The target is a hydrogenase maturation protease from Paenibacillaceae.

Target sequence: MMRVLVLGIGNRLMRDDGIGLYVVEALQEQFTDEHIRFIVGETDIDYCLNVIEAADKVIIVDAIKSGHIAGEVSLLSLEIFKDQDLGISAHNLHLFHMIPIFYPDVIASVIGIEVHKVDFGLELSEELEKSFDFIVYTVSKHIYAITIL

Starting nanobody, numbered sequentially along the chain: DVQLVESGGGLVQAGGSLRVSCAASGRTSSLYAMGWFRQAPGKEREFVAAITLSDGKTYYADSVKGRFTISRDSAKNTVYLQMNSLKPEDTAVYYCAALGKESLPRRRTKGGFDYWGQGTQVTVSS

Predicted structure:
Amino acid sequence: MMRVLVLGIGNRLMRDDGIGLYVVEALQEQFTDEHIRFIVGETDIDYCLNVIEAADKVIIVDAIKSGHIAGEVSLLSLEIFKDQDLGISAHNLHLFHMIPIFYPDVIASVIGIEVHKVDFGLELSEELEKSFDFIVYTVSKHIYAITIL
Amino acid sequence: DVQLVESGGGLVQAGGSLRVSCAASGRTSSLYAMGWFRQAPGKEREFVAAITLSDGKTYYADSVKGRFTISRDSAKNTVYLQMNSLKPEDTAVYYCAALGKESLPRRRTKGGFDYWGQGTQVTVSS
Repeated sequence: MMRVLVLGIGNRLMRDDGIGLYVVEALQEQFTDEHIRFIVGETDIDYCLNVIEAADKVIIVDAIKSGHIAGEVSLLSLEIFKDQDLGISAHNLHLFHMIPIFYPDVIASVIGIEVHKVDFGLELSEELEKSFDFIVYTVSKHIYAITIL
Repeated sequence: DVQLVESGGGLVQAGGSLRVSCAASGRTSSLYAMGWFRQAPGKEREFVAAITLSDGKTYYADSVKGRFTISRDSAKNTVYLQMNSLKPEDTAVYYCAALGKESLPRRRTKGGFDYWGQGTQVTVSS
């Protein structure tokens, strides 16, 4: 059976930069599939790499800045982040670069969530808070589609 | 519960340096982050600096970046704020604060740090 890891990364102290963590935490409460693990990795690259080792597929949920509307959910390949001229930034590009080097056989995807505010603060921006339930739903649909394939 | 005790405040001339410290006691293993806030008379309390306890990442307000350094001694459950190049506008009561892991709801809503010290006065004379 294919082992799927859904990995949330981000920073709880920097407002919307925590969105990937909060979405994965919400999904942990909704999913009961034994073949999908939901792990909150925060900003710990070494921990994140360690948990990826046991996976056949990894789905990274992270905040992105790409110029789209706040709360917009995008499914992205890791290869998109190799081209730094695309103007897309994510919380931890270093992790995205290391995964194919350490784990060339792992199938990796990024679910990016467009942010509004990334400054010190424990709360999401009003934009992301209003859309939170819809963001979780949309991310779950992407996870389900990836897992079926 | 967690208690926070600040020390090291005082009077210093502009351009000088001062180090304040915050010792945490009690259920300190349940803490996610520690930090410093300050409040000048007639102003709202403002963020100064914070450190996450799992990975040691640090965060600073723009007004202190490059002048202040937050650090911790995990063996003593103590965080420090080294304040260099002090200015009269840095005059304030400095509060140590801590955020518990149990206060991290699954959906972030407005909230502050859970534990607060009594504050220590820092006065920068011109």

All structures and binding outcomes described here are computed predictions, not measurements.

Q: What does Y32V, in the binder's CDR1, do to the starting design?

A: It makes a far poorer predicted binder. The binder's Tyr32 rests against target Leu13 and Glu42 and hydrogen-bonds to that glutamate. Valine is shorter and has no hydroxyl, so lost reach is a plausible cause, though the variant cannot be placed reliably enough to tell. The starting design remains the running best.

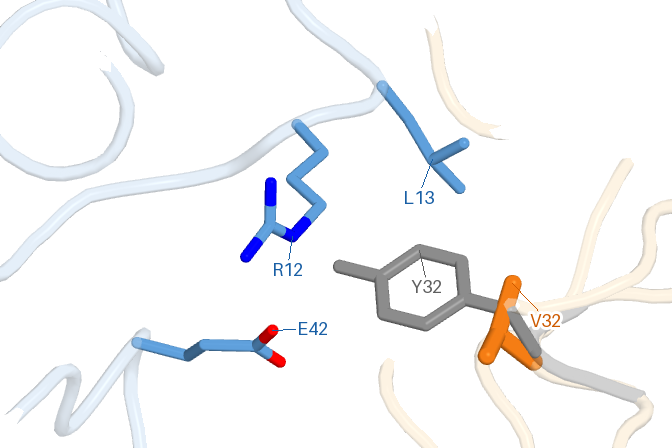
Y32V laid onto the earlier pose, with the old side chain gray, the new one orange, and target Arg12, Leu13 and Glu42 blue. These views use one predicted model apiece and draw its polar contacts as dashes; the discussion ignores those that don't recur across predictions.

Q: What about A33L, next door in CDR1?

A: This edit is expected to help, and it is carried forward. Alanine touches only target Leu13, while leucine also reaches target Phe120, which the binder's Ala50 and Tyr59 now meet as well. The binder gives up hydrogen bonds from Tyr32 to target Glu42 and from Asp55 to target Thr43, plus the contact of its Thr52 with Leu13. Fuller hydrophobic packing around Phe120 seems to outweigh those losses.

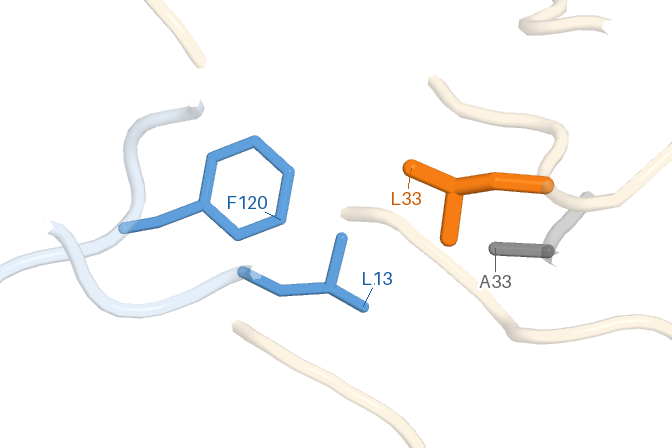
A33L with target Leu13 and Phe120.

Q: How does F113Y in CDR3 fare?

A: The variant is less likely to bind than the running best, by the model, and is dropped. The binder's Phe113 lies against target Phe120 and Leu122, whereas tyrosine only grazes them, perhaps because its hydroxyl is hard to accommodate on a nonpolar patch. Elsewhere, binder Pro105 gains contact with target Arg12, and binder Arg107 leaves target Leu124.

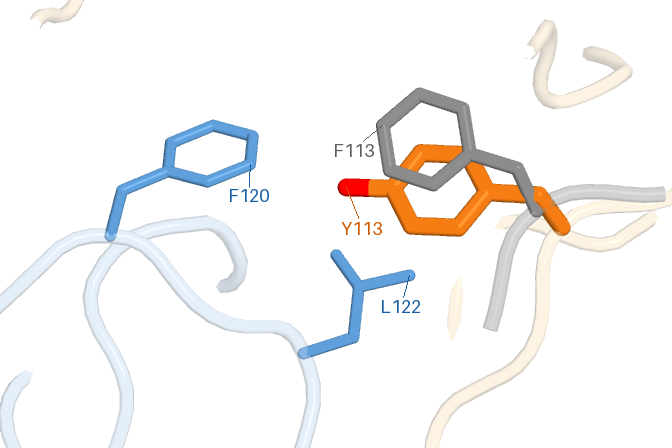
F113Y with target Phe120 and Leu122.

Q: What happens when Y59R in CDR2 is paired with R108P in CDR3?

A: The pair is expected to hurt greatly, and neither edit is kept. In the running best, Tyr59 hydrogen-bonds to target Asn11 and covers target Leu13, Met14 and Phe120, while Arg108 leans on target Leu122. The variant has no dependable pose. A charge may suit the tyrosine's hydrophobic surroundings badly, or proline may distort CDR3, but this round cannot separate the two.

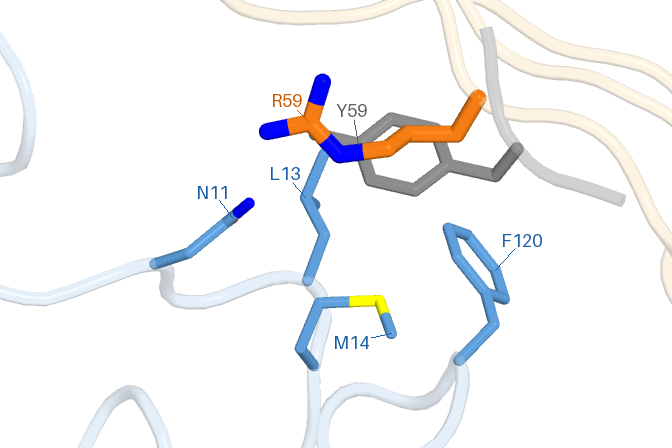
Y59R with target Asn11, Leu13, Met14 and Phe120.

Q: And T52V in CDR2 together with R108S in CDR3?

A: The result is a better predicted binder and becomes the running best. Binder position 52 only brushes target Leu13, as either threonine or valine. Serine at 108 gives up the arginine's contact with target Leu122 and makes no lasting one of its own. Meanwhile binder Pro105 settles onto target Arg12 and Leu122, as binder Leu104 leaves Arg12 and binder Arg107 leaves target Leu124. The loop may be seating itself more favorably, though neither edit can be credited alone.

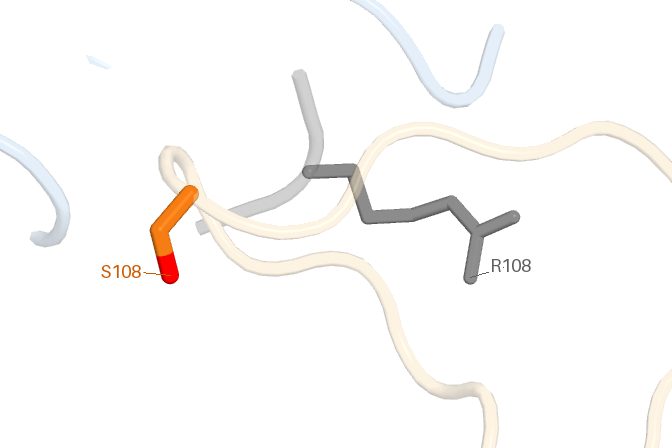
R108S, with the old binder laid onto the new pose and no target residue near enough to draw.

Q: What does F113Y do in this new background?

A: By the model, it leaves the design far less likely to bind, so the binder keeps Phe113. Phenylalanine contacts target Phe120 and Leu122, but tyrosine holds only Leu122, and binder Leu33 loses Phe120 too. In both backgrounds, the added hydroxyl appears to disturb packing around that target ring.

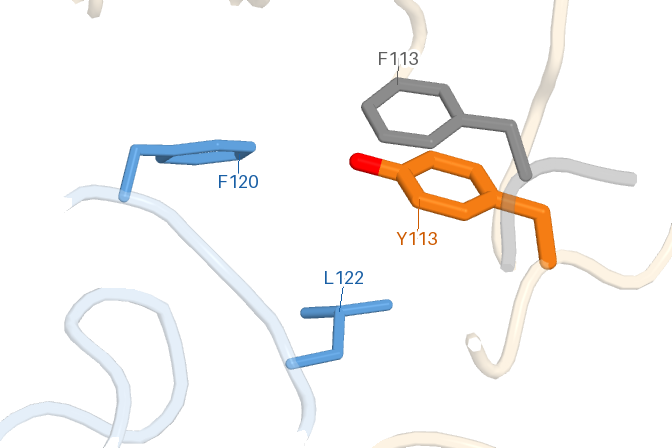
F113Y beside target Phe120 and Leu122.

Q: What is the effect of P105R in CDR3?

A: It is expected to hurt, and the running best stands. The binder's Pro105 nestles against target Arg12 and Leu122, and its backbone hydrogen-bonds to Arg12. Arginine keeps none of this and merely skims target Glu25, while binder Leu104 takes over the packing and backbone bond with Arg12. A long, flexible, positive side chain is probably a poor substitute for a compact ring beside a target arginine.

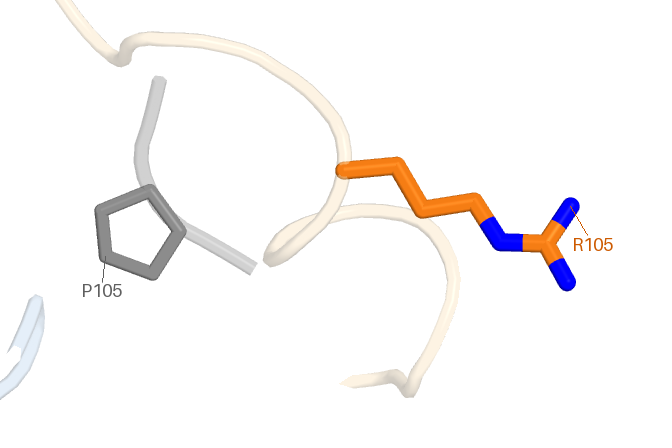
P105R, with the old binder laid onto the new pose and no target residue within drawing range.

Q: How does the design respond to Y32I in CDR1?

A: It becomes a much poorer predicted binder, and the edit is discarded. Binder Tyr32 touches target Leu13, while isoleucine finds no stable partner. Binder Leu99 also loses target Leu122, although binder Arg107 regains target Leu124. The tyrosine's hydrogen bond is already absent from the running best, so the trouble shared by valine and isoleucine may be their shorter, branched shape.

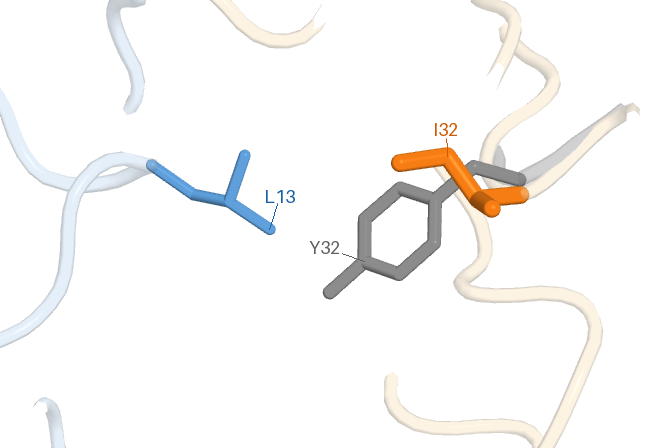
Y32I with target Leu13.

Q: What comes of combining P105R and K110D, both in CDR3?

A: The combination is less likely to bind, by the model, and is set aside. Arginine at 105 trades the proline's packing and backbone bond for glancing contact with target Arg12 and Glu25. Binder Leu104 again takes up Arg12, and binder Leu33 loses target Phe120. Binder position 110 hardly meets target Glu123 with either charge, so the contacts say little about that reversal.

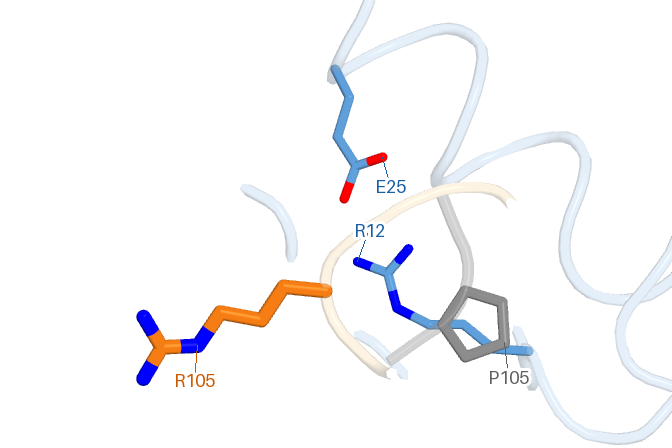
P105R with target Arg12 and Glu25, the old binder laid onto the new pose.

Q: What about Y32K in CDR1 with P105V in CDR3?

A: Together they give a poorer predicted binder, so the running best is unchanged. Lysine loses the tyrosine's contact with target Leu13. Valine only brushes target Arg12, without the proline's backbone bond or its contact with target Leu122. Binder Leu104 moves against Arg12 and Leu13, apparently without making up the difference. Either edit, or both, could be responsible.

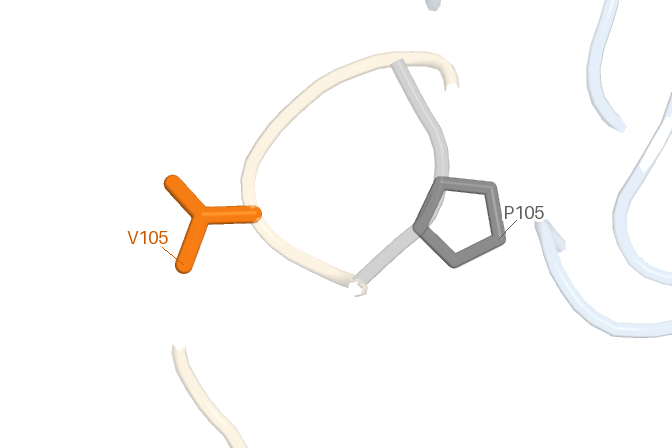
P105V, with the old binder laid onto the new pose and no target residue close enough to show.

Q: What does L99M in CDR3 do?

A: It makes the design more likely to bind, by the model, and joins the running best. Methionine sits against target Leu122 just as leucine does. The differences lie elsewhere: binder Arg107 gains a backbone hydrogen bond with target Glu25, and binder Tyr32 comes off target Leu13. An unbranched, flexible side chain may preserve the hydrophobic contact while letting the loop adjust.

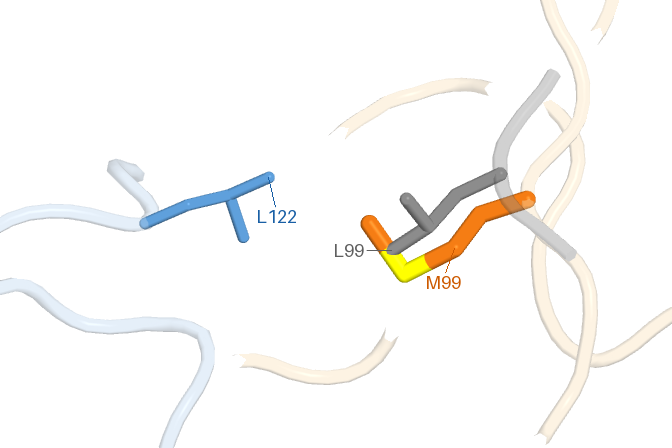
L99M with target Leu122.

Q: How do G100L and P105R fare together in CDR3?

A: They are expected to hurt a great deal, and neither is retained. Binder position 100 has no persistent target contact as glycine or leucine, and arginine at 105 scarcely reaches target Arg12, which proline holds. The binder also loses Arg107's bond to target Glu25 and Phe113's contact with target Leu122, though its Tyr32 returns to target Leu13. Replacing glycine might restrict the loop, but that edit is not tested alone.

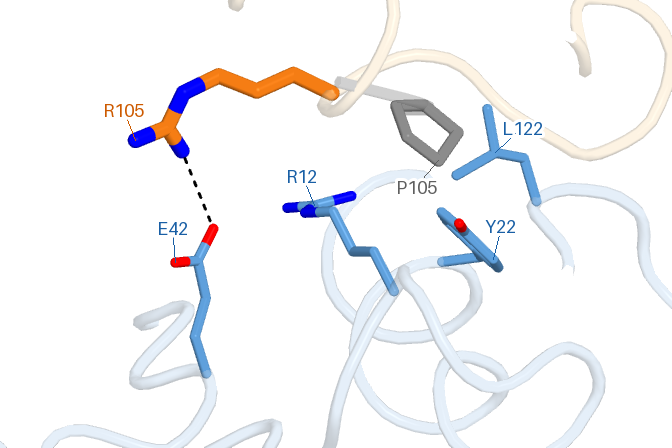
P105R with target Arg12, Tyr22, Glu42 and Leu122.

Q: What happens with P105L, which puts a larger nonpolar side chain in CDR3?

A: A far poorer predicted binder results, and proline stays. Leucine makes only faint contact with target Arg12 and Glu25, in place of the proline's hold on target Arg12 and Leu122. Binder Arg107 loses its backbone bond with Glu25. Binder Arg106 no longer sits near the like-charged Arg12, but any relief seems too small to compensate.

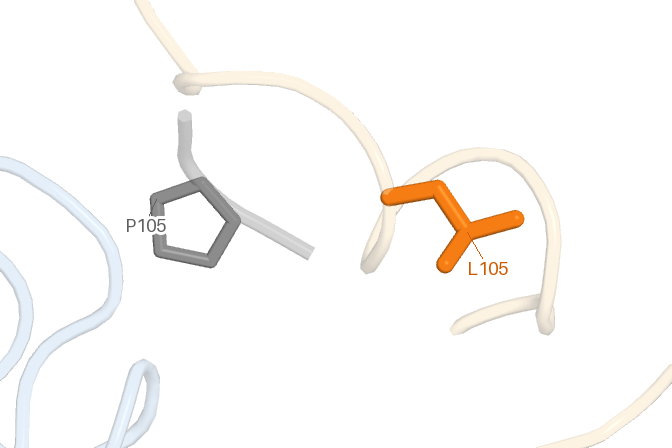
P105L, with the old binder laid onto the new pose and no target residue near enough to appear.

Q: And P105I, at the same position?

A: This variant is far less likely to bind than the running best, by the model, and is dropped. Isoleucine just grazes target Arg12, losing the proline's packing and backbone bond. The binder's Arg106 and Arg107 change as they do with leucine, and its Phe113 also loses target Leu122. Hydrophobic character alone appears insufficient here.

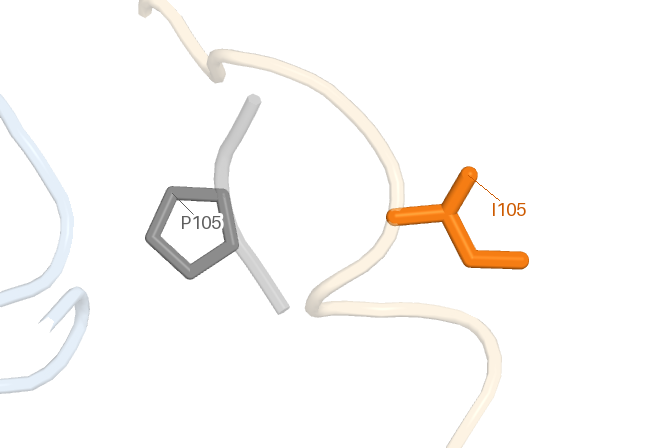
P105I, with the old binder laid onto the new pose and no target residue close enough to draw.

Q: What does an acidic side chain, P105D, do there?

A: It is expected to hurt severely and is not kept. Aspartate could in principle pair with target Arg12, but no reliable pose emerges, so its contacts are unknown. With positive, negative and nonpolar replacements all faring worse, the likeliest inference is that proline's ring shapes the backbone for its bond to Arg12 while fitting against target Leu122.

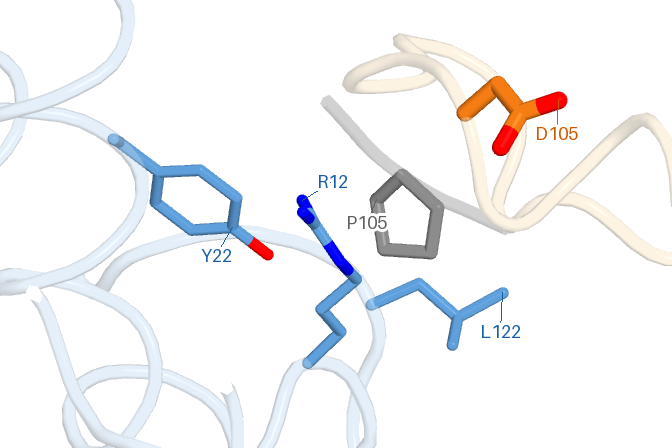
P105D laid onto the earlier pose, with target Arg12, Tyr22 and Leu122.

Q: Which design is best overall?

A: The one carrying A33L, T52V, L99M and R108S. It is a far better predicted binder than the start, and its interface is modelled with confidence.

Final sequence: DVQLVESGGGLVQAGGSLRVSCAASGRTSSLYLMGWFRQAPGKEREFVAAIVLSDGKTYYADSVKGRFTISRDSAKNTVYLQMNSLKPEDTAVYYCAAMGKESLPRRSTKGGFDYWGQGTQVTVSS

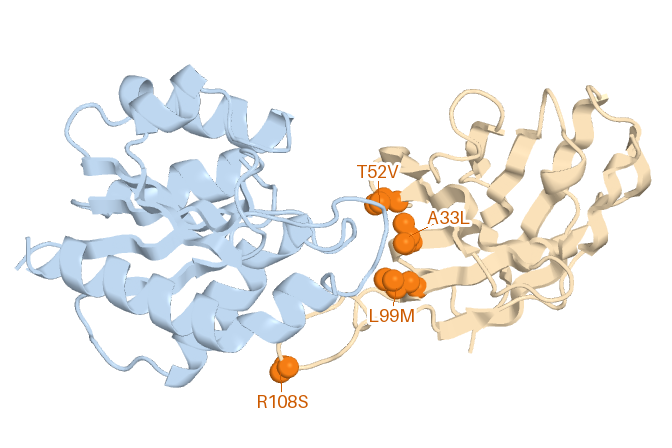
The whole final complex, with the target pale blue, the binder pale orange, and side chains that differ from the start as orange spheres.

Q: What does this target want from a binder?

A: The predictions favor hydrophobic cover for target Leu13, Met14, Phe120 and Leu122. On the binder, leucine at 33 bridges Leu13 and Phe120, Phe47 and Ala50 adjoin Phe120, methionine at 99 meets Leu122, and Phe113 spans Phe120 and Leu122. Binder Tyr59 adds aromatic packing and a hydrogen bond to target Asn11.

In CDR3 they favor proline at 105, against target Arg12 and Leu122. Binder Arg107, never itself edited, lies on target Tyr22 and Phe132, with a backbone bond to target Glu25 and a salt bridge to target Glu129. Serine at binder position 108 and valine at 52 are supported only as a pair.

The predictions argue against adding a hydroxyl at binder position 113, replacing Pro105, or combining Y59R with R108P. They also disfavor valine or isoleucine in place of binder Tyr32, even though that tyrosine makes no steady target contact in the final design.